Side-chain replacements in a minibinder against a Bacillaceae protein

The target is the 5-bromo-4-chloroindolyl phosphate hydrolysis protein from Bacillaceae.

Target sequence: MKEYRYIRKSLAEAKPKIKRMQKALLSVRRMLILKDMFELVKITRRIYSVTKSEPKRFYQANQFYFSHLDSAVHMIEKYALLSSQLKKNVEVEQVLKKTSRTIKELKILIDNDLHHILSNDIEQLDYELDVAKFSIKMNNESLKKGRINDERKQQNPPRK

Starting binder: MSPDAEELIRLLEKFLDEMDDGDDDDDDDFDTDDPFFDLMSYVLKFVDSGDEEVVEAYREALA

Predicted starting complex, target first:
């Protein structure tokens, strides 16, 4: 029960952080980085939605909620603030460039977070598929006991 | 104003209205009635196609 309280607190804190990123995108005037930021925000929303619907997945998202989301929020808001300034000098442009690279790296990192969360479903489905295949095989072998199976003629195809 | 730019302005206004009305409702998620996704997807469609009229309308609306 205390695990659900921690997870609910983490989700409740994450939702406004994602909304902050969405608001910050309205200040971004550079369209290529806007595309990367939008993709990043979409991944964070997907992680939130998946973990909210199935809180047990939170353990696969621990690094996202503990660290990566905060880094993404900080970098996007920093970029939006600096890119909205009327006066830009060489130092500001260099910081914008560095921040843009960091945002692209965070997109990859957080995409890996999502993949990690979803990998549990892949393993469970593979297991269920294996169980289903075994059940089909056992049923087919039960049916074969009523007749002779002559399917061995196709097991040695010609070599090319 | 072109119909594409008019749709952009409509989507922007819808998103701005939701930002002001977004309360902390635990049953609320991002998948129902998603003005943010609608707005960004629309803008980026024209960025990808190179239609500078809609992209410039977006920049002006945000200025």
């Amino acid at each position: 029960m205390k695990e659900y309280r921690y997870i609910r607190k983490s989700l409740a804190e994450a939702k406004p952080k994602i909304k902050r990123m969405q608001k910050a995108l309205l200040s971004v005037r550079r369209m290529l980085i806007l595309k990367d930021m939008f993709e990043l925000v979409k991944i964070t929303r997907r992680i939130y939605s998946v973990t909210k619907s199935e809180p047990k997945r939170f353990y696969q998202a621990n690094q996202f909620y503990f660290s990566h989301l905060d880094s993404a929020v900080h970098m996007i808001e920093k970029y939006a603030l600096l890119s909205s300034q009327l006066k830009k000098n060489v130092e500001v442009e260099q910081v914008l460039k560095k921040t843009s690279r960091t945002i692209k790296e965070l997109k990859i990192l957080i995409d890996n977070d999502l993949h990690h969360i979803l990998s549990n479903d892949i393993e469970q489905l593979d297991y269920e598929l294996d169980v289903a295949k075994f059940s089909i095989k056992m049923n087919n072998e039960s049916l074969k006991k009523g007749r002779i199976n002559d399917e061995r003629k196709q097991q040695n195809p010609p070599r090319k | 104003m072109s119909p594409d730019a008019e749709e952009l302005i409509r989507l922007l206004e819808k998103f701005l209205d939701e930002m002001d009305d977004g309360d902390d409702d635990d049953d609320d998620d991002f998948d129902t009635d998603d003005p943010f996704f609608d707005l960004m997807s629309y803008v980026l469609k024209f960025v990808d196609s190179g239609d500078e009229e809609v992209v410039e309308a977006y920049r002006e609306a945000l200025a």

Every structure and effect described here is computed from a prediction of the complex, not measured.

1. Problem: In the starting binder, loop residue D29 has no stable target contact, S41 in helix 2 grazes target F38, and Y58 in helix 3 rests on target M31. What does D29→E/S41→L/Y58→R do? Solution: Predicted affinity falls sharply, and the binder cannot be placed reliably. Trading the ring beside M31 for a charge may contribute, but the replacements cannot be judged separately. The starting binder remains the current lead.

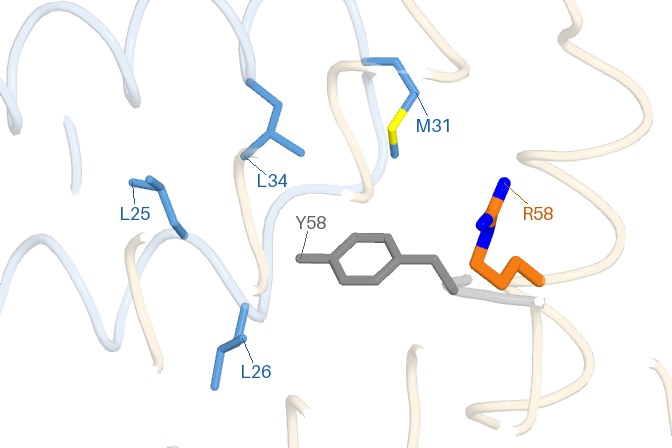
Y58→R is overlaid on the earlier pose, with the old side chain gray, the new one orange, and target L25, L26, M31 and L34 blue. These views use one predicted model apiece and draw its polar contacts as dashes; a bond that most other predictions lack is treated as absent in the text.

2. Problem: Binder L44, in helix 2, lies against target K35 and F38. What follows from L44→G? Solution: Predicted affinity decreases, and the pose becomes uncertain. Glycine probably costs both nonpolar packing and helix stability.

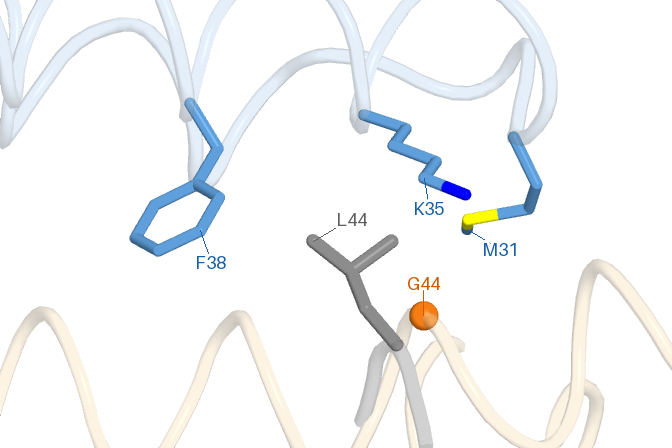
L44→G is shown with target M31, K35 and F38.

3. Problem: Binder M19, in helix 1, touches target K23. In helix 2, F36 sits among target Q22, L25, F38 and V41, and L44 meets target K35 and F38. How does M19→F/F36→Y/L44→E fare? Solution: This design is expected to reduce affinity greatly, and it yields no dependable pose. A hydroxyl and a charge may be poorly tolerated around target F38, though their shares are unknown.

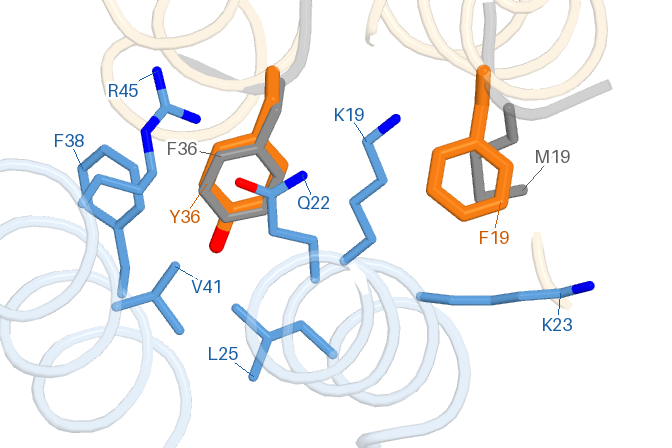
F36→Y and M19→F appear with target K19, Q22, K23, L25, F38 and V41.

4. Problem: Binder M19 touches target K23, loop residue D34 forms a salt bridge with target R45, and R59 in helix 3 contacts target M31 and hydrogen-bonds to the target R29 backbone. What does M19→Q/D34→Y/R59→Y do? Solution: Predicted affinity falls. Q19 loses contact, and Y34 touches R45 without a salt bridge. These losses may outweigh Y59's hydrogen bonds to target V28 and R29.

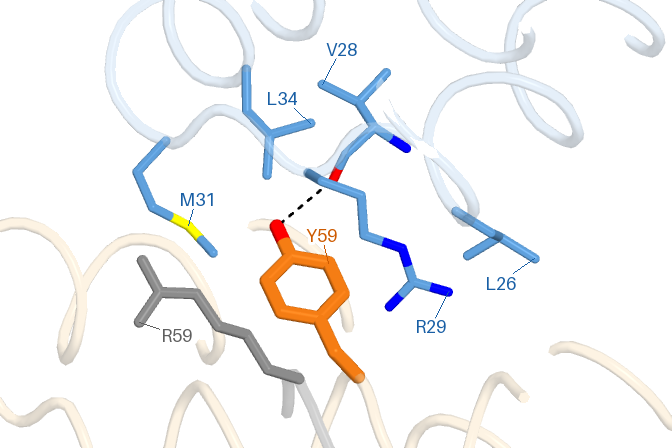
R59→Y is shown near target V28, R29 and M31.

5. Problem: With binder R59 on target M31 and the R29 backbone, what does R59→Q do alone? Solution: Predicted affinity holds steady. Glutamine keeps both the packing and the hydrogen bond, suggesting that the positive charge is dispensable. The replacement is not carried forward.

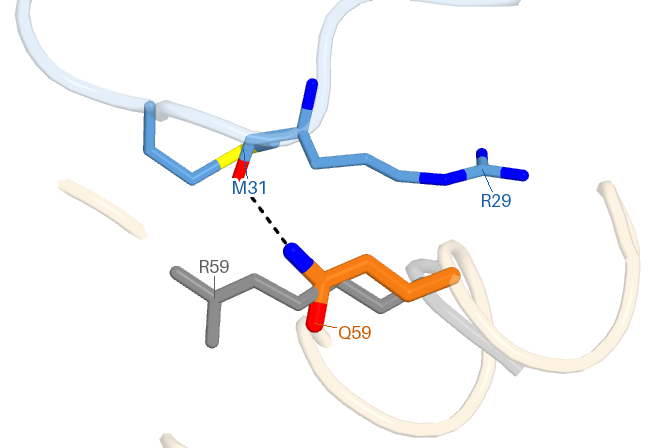
R59→Q appears beside target R29 and M31.

6. Problem: In the binder's loop, D27 grazes target K52 and D34 pairs with target R45, while L39 in helix 2 brushes target L26. How does D27→A/D34→S/L39→V compare? Solution: Predicted affinity is about the same, and the current lead stays. The salt bridge disappears and V39 makes no lasting contact, but A27's backbone hydrogen-bonds to target K15 and binder F37 reaches R45, perhaps compensating.

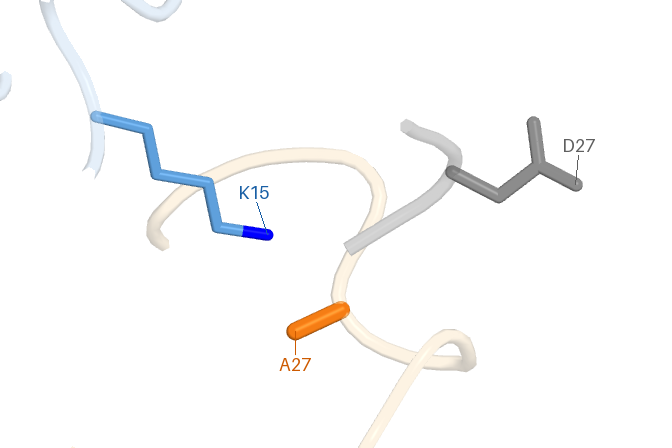
D27→A is shown with target K15, the old binder overlaid on the new pose.

7. Problem: Binder L12 in helix 1 brushes target L26, loop residue D28 skims target K15, Y48 and K52, and M40 in helix 2 lies against target L34 and F38. What follows from L12→D/D28→R/M40→Q? Solution: Predicted affinity decreases steeply, with no reliable pose. Placing polar groups against nonpolar target residues and arginine near lysines could each be costly.

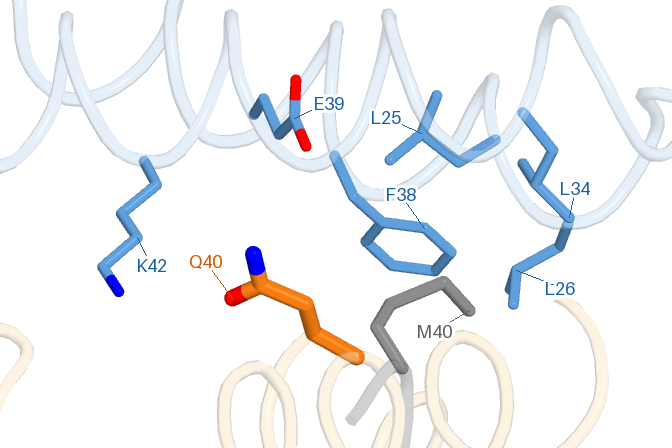
M40→Q appears among target L25, L26, L34 and F38.

8. Problem: Binder M40 contacts target L34 and F38. What does M40→I do? Solution: There is little change in predicted affinity, and the current lead keeps methionine. Isoleucine loses L34 but retains F38, so another nonpolar side chain seems adequate here.

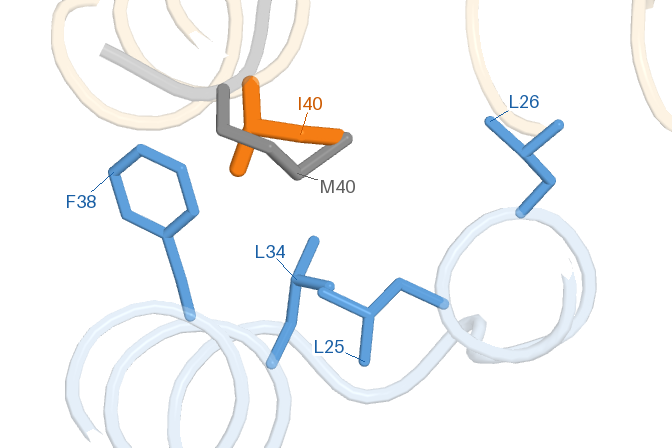
M40→I is shown with target L25, L26, L34 and F38.

9. Problem: Binder F36 is surrounded by target Q22, L25, F38 and V41. How does F36→W fare? Solution: Predicted affinity rises. Tryptophan keeps those partners and also reaches target K42 and R45. Its larger ring probably fills the site better and suits the long side chains of these basic residues. This design becomes the current lead.

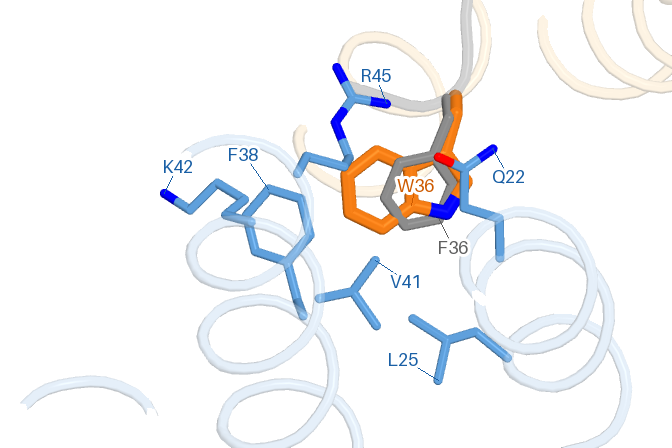
F36→W appears among target Q22, L25, F38, V41, K42 and R45.

10. Problem: Binder M19 rests on target K23, while loop residue G22 and helix 2 residue S41 only graze target K19 and F38, respectively. What does M19→Q/G22→Y/S41→L do? Solution: The design is expected to reduce affinity. Y22 settles against K19 and L41 against F38, but Q19 hardly reaches K23, and binder W36 loses target L25 and K42. The added bulk may disturb the tryptophan's fit.

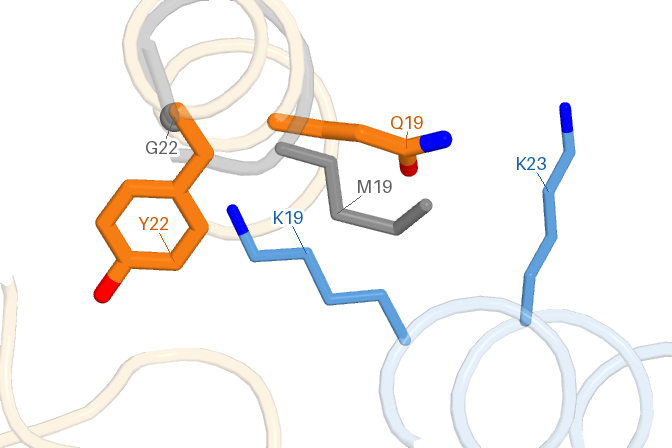
M19→Q and G22→Y are shown with target K19 and K23.

11. Problem: Binder W36 spans target Q22, L25, F38, V41, K42 and R45. What follows from W36→E? Solution: Predicted affinity falls steeply, and no trustworthy pose emerges. Despite the positive charges nearby, the site appears to need a broad nonpolar surface that glutamate lacks.

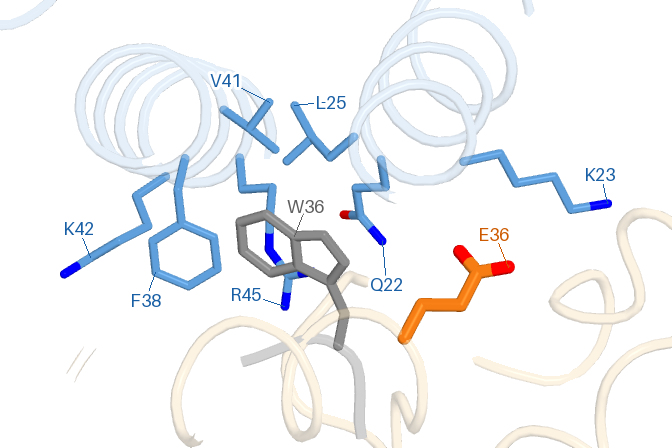
W36→E appears with target Q22, L25, F38, V41, K42 and R45.

12. Problem: In the current lead, loop residue D29 touches target Y48 and forms a salt bridge with target K52. What does D29→V do? Solution: Predicted affinity is essentially unchanged, and D29 stays. Valine contacts target S49 and K52, and the backbone of binder F30 hydrogen-bonds to S49, possibly offsetting the lost bridge.

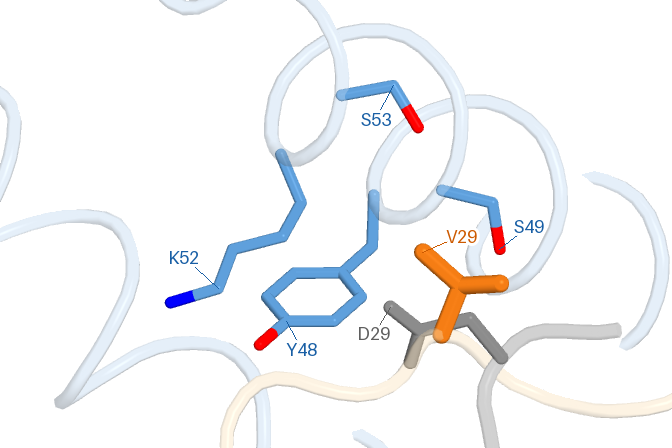
D29→V is shown near target Y48, S49, K52 and S53.

13. Problem: Binder L16 in helix 1 brushes target L26, L44 now meets target L34, K35 and F38, and Y58 rests on target M31. How does L16→I/L44→E/Y58→V compare? Solution: Predicted affinity decreases greatly. The pose is too uncertain to read contacts from, but adding a charge at 44 and removing the ring at 58 could both undermine nonpolar packing.

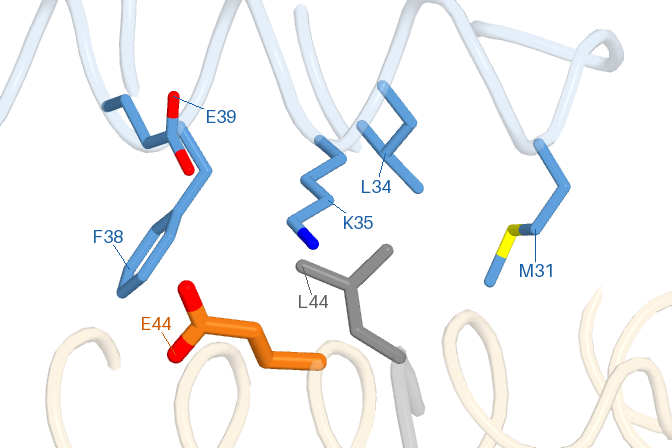
L44→E appears with target M31, L34, K35, F38 and E39.

14. Problem: Binder D24, in the loop, has no lasting contact with the target. What does D24→P do? Solution: Predicted affinity stays level, and the replacement is not kept. Proline makes no stable contact either, so this position probably matters little to the interface.

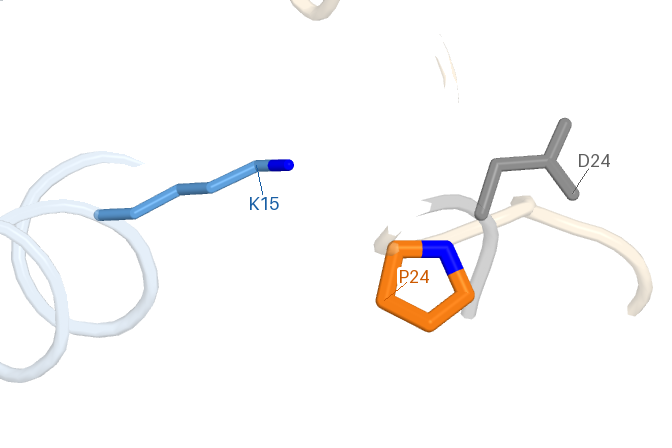
D24→P is shown with target K15.

15. Problem: Binder L44 lies across target L34, K35 and F38. What does L44→E do alone? Solution: Predicted affinity falls. Glutamate retains K35 and F38 but loses L34 and sits near target E39, which likely repels it. The fall is smaller than in design 13, suggesting that the other replacements there added to the cost.

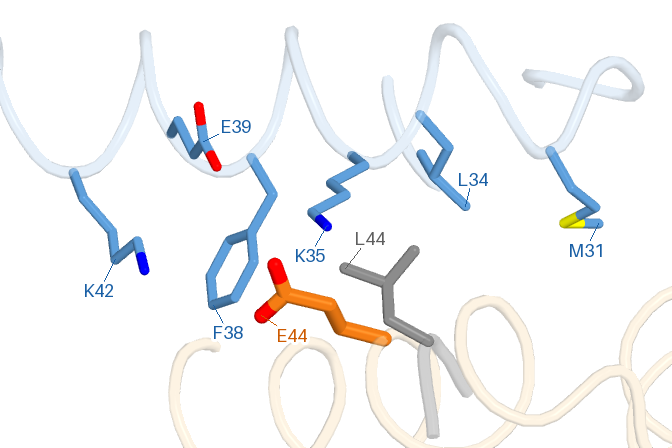
L44→E appears beside target L34, K35, F38, E39 and K42.

16. Problem: At the same binder position, facing target L34, K35 and F38, how does L44→I fare? Solution: Predicted affinity scarcely moves, and leucine stays. Isoleucine preserves these contacts. Taken with glycine and glutamate, this suggests that nonpolar bulk matters more than exact shape.

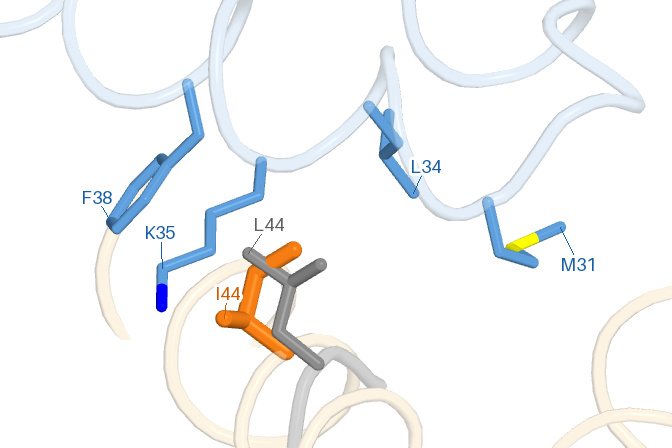
L44→I is shown with target M31, L34, K35 and F38.

17. Problem: In the current lead, loop residue F30 has no stable contact. In helix 2, M40 touches target L25 and F38, and V47 touches target M31. What follows from F30→Y/M40→I/V47→Y? Solution: Predicted affinity increases. Y30 lies against target R45, and I40 against target L34 and F38. Y47 reaches target R29, M31 and L34 and hydrogen-bonds to the target V28 backbone, although salt bridges to target K35 and K52 are lost. M40→I was neutral in an earlier background, so the tyrosines may be responsible, but neither is tested alone. This design becomes the current lead.

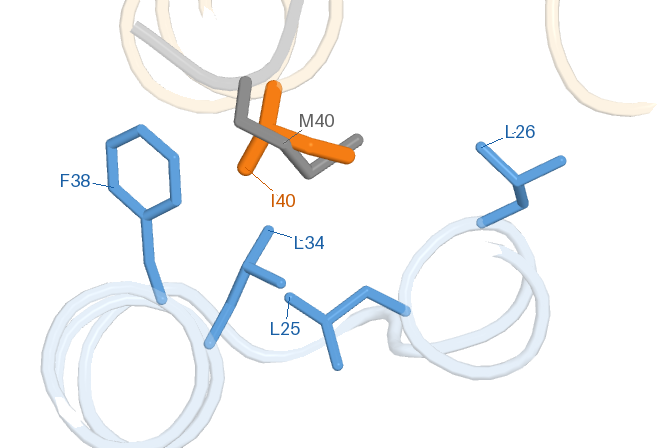
M40→I appears among target L25, L26, L34 and F38.

18. Problem: Binder L62, near the end of helix 3, rests on target L26. What does L62→T do? Solution: The replacement is expected to enhance affinity. Threonine still touches L26 and adds hydrogen bonds to its backbone and to target R29. Binder D48 regains its salt bridge with target K35, while Y47 keeps M31 and trades its other partners for target L32. A small hydroxyl-bearing residue probably suits this spot, where a target helix gives way to a loop. The replacement is kept.

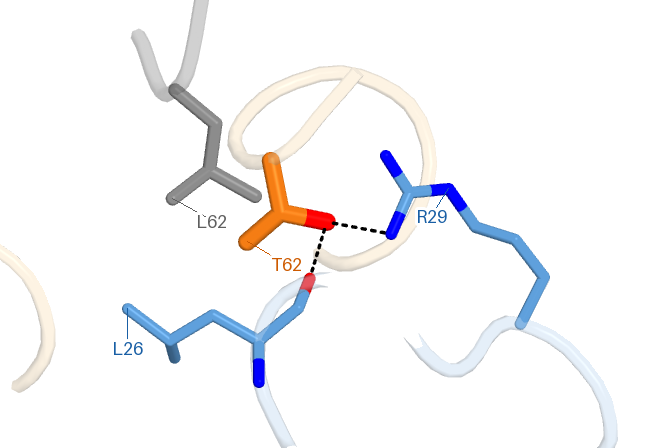
L62→T is shown with target L26 and R29.

Design 18 is the best overall, carrying F30→Y/F36→W/M40→I/V47→Y/L62→T. Its predicted affinity is far above that of the starting binder, and its interface is modelled with confidence.

Final binder: MSPDAEELIRLLEKFLDEMDDGDDDDDDDYDTDDPWFDLISYVLKFYDSGDEEVVEAYREATA

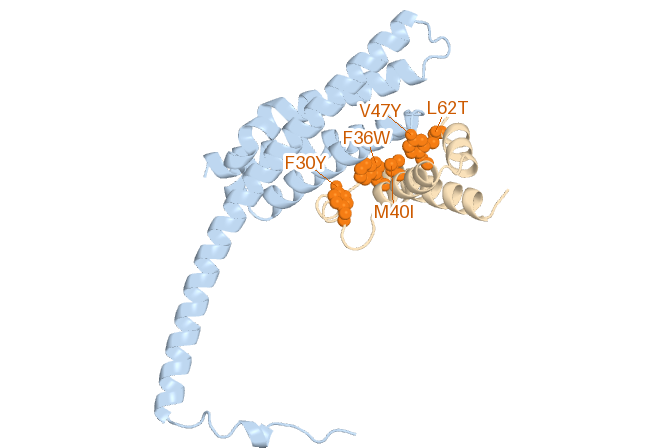
The whole final complex is shown with the target pale blue, the binder pale orange, and the side chains that differ from the start as orange spheres.

The predictions favor a binder whose helix 2 presents a nonpolar face to target L25, L34, F38 and V41. They prefer a large aromatic at binder position 36, with tryptophan ahead of phenylalanine, supported by F37, methionine or isoleucine at 40, and leucine or isoleucine at 44. Tyrosines at 30 and 47, facing target R45 and M31, are favored as part of a combined change.

Around that core, binder L12, F15 and Y58 cover target L26. Hydrogen bonding is favored near target L26 and R29, from threonine at 62 and either arginine or glutamine at 59. Binder D27, D34 and D48 pair with target K15, R45 and K35, though individual salt bridges appear replaceable.

The predictions disfavor glutamate at 36 or 44 and glycine at 44. With less certainty, because the evidence comes from combined replacements, they also argue against polar residues at 12, 19 and 40 and against removing the ring at 58.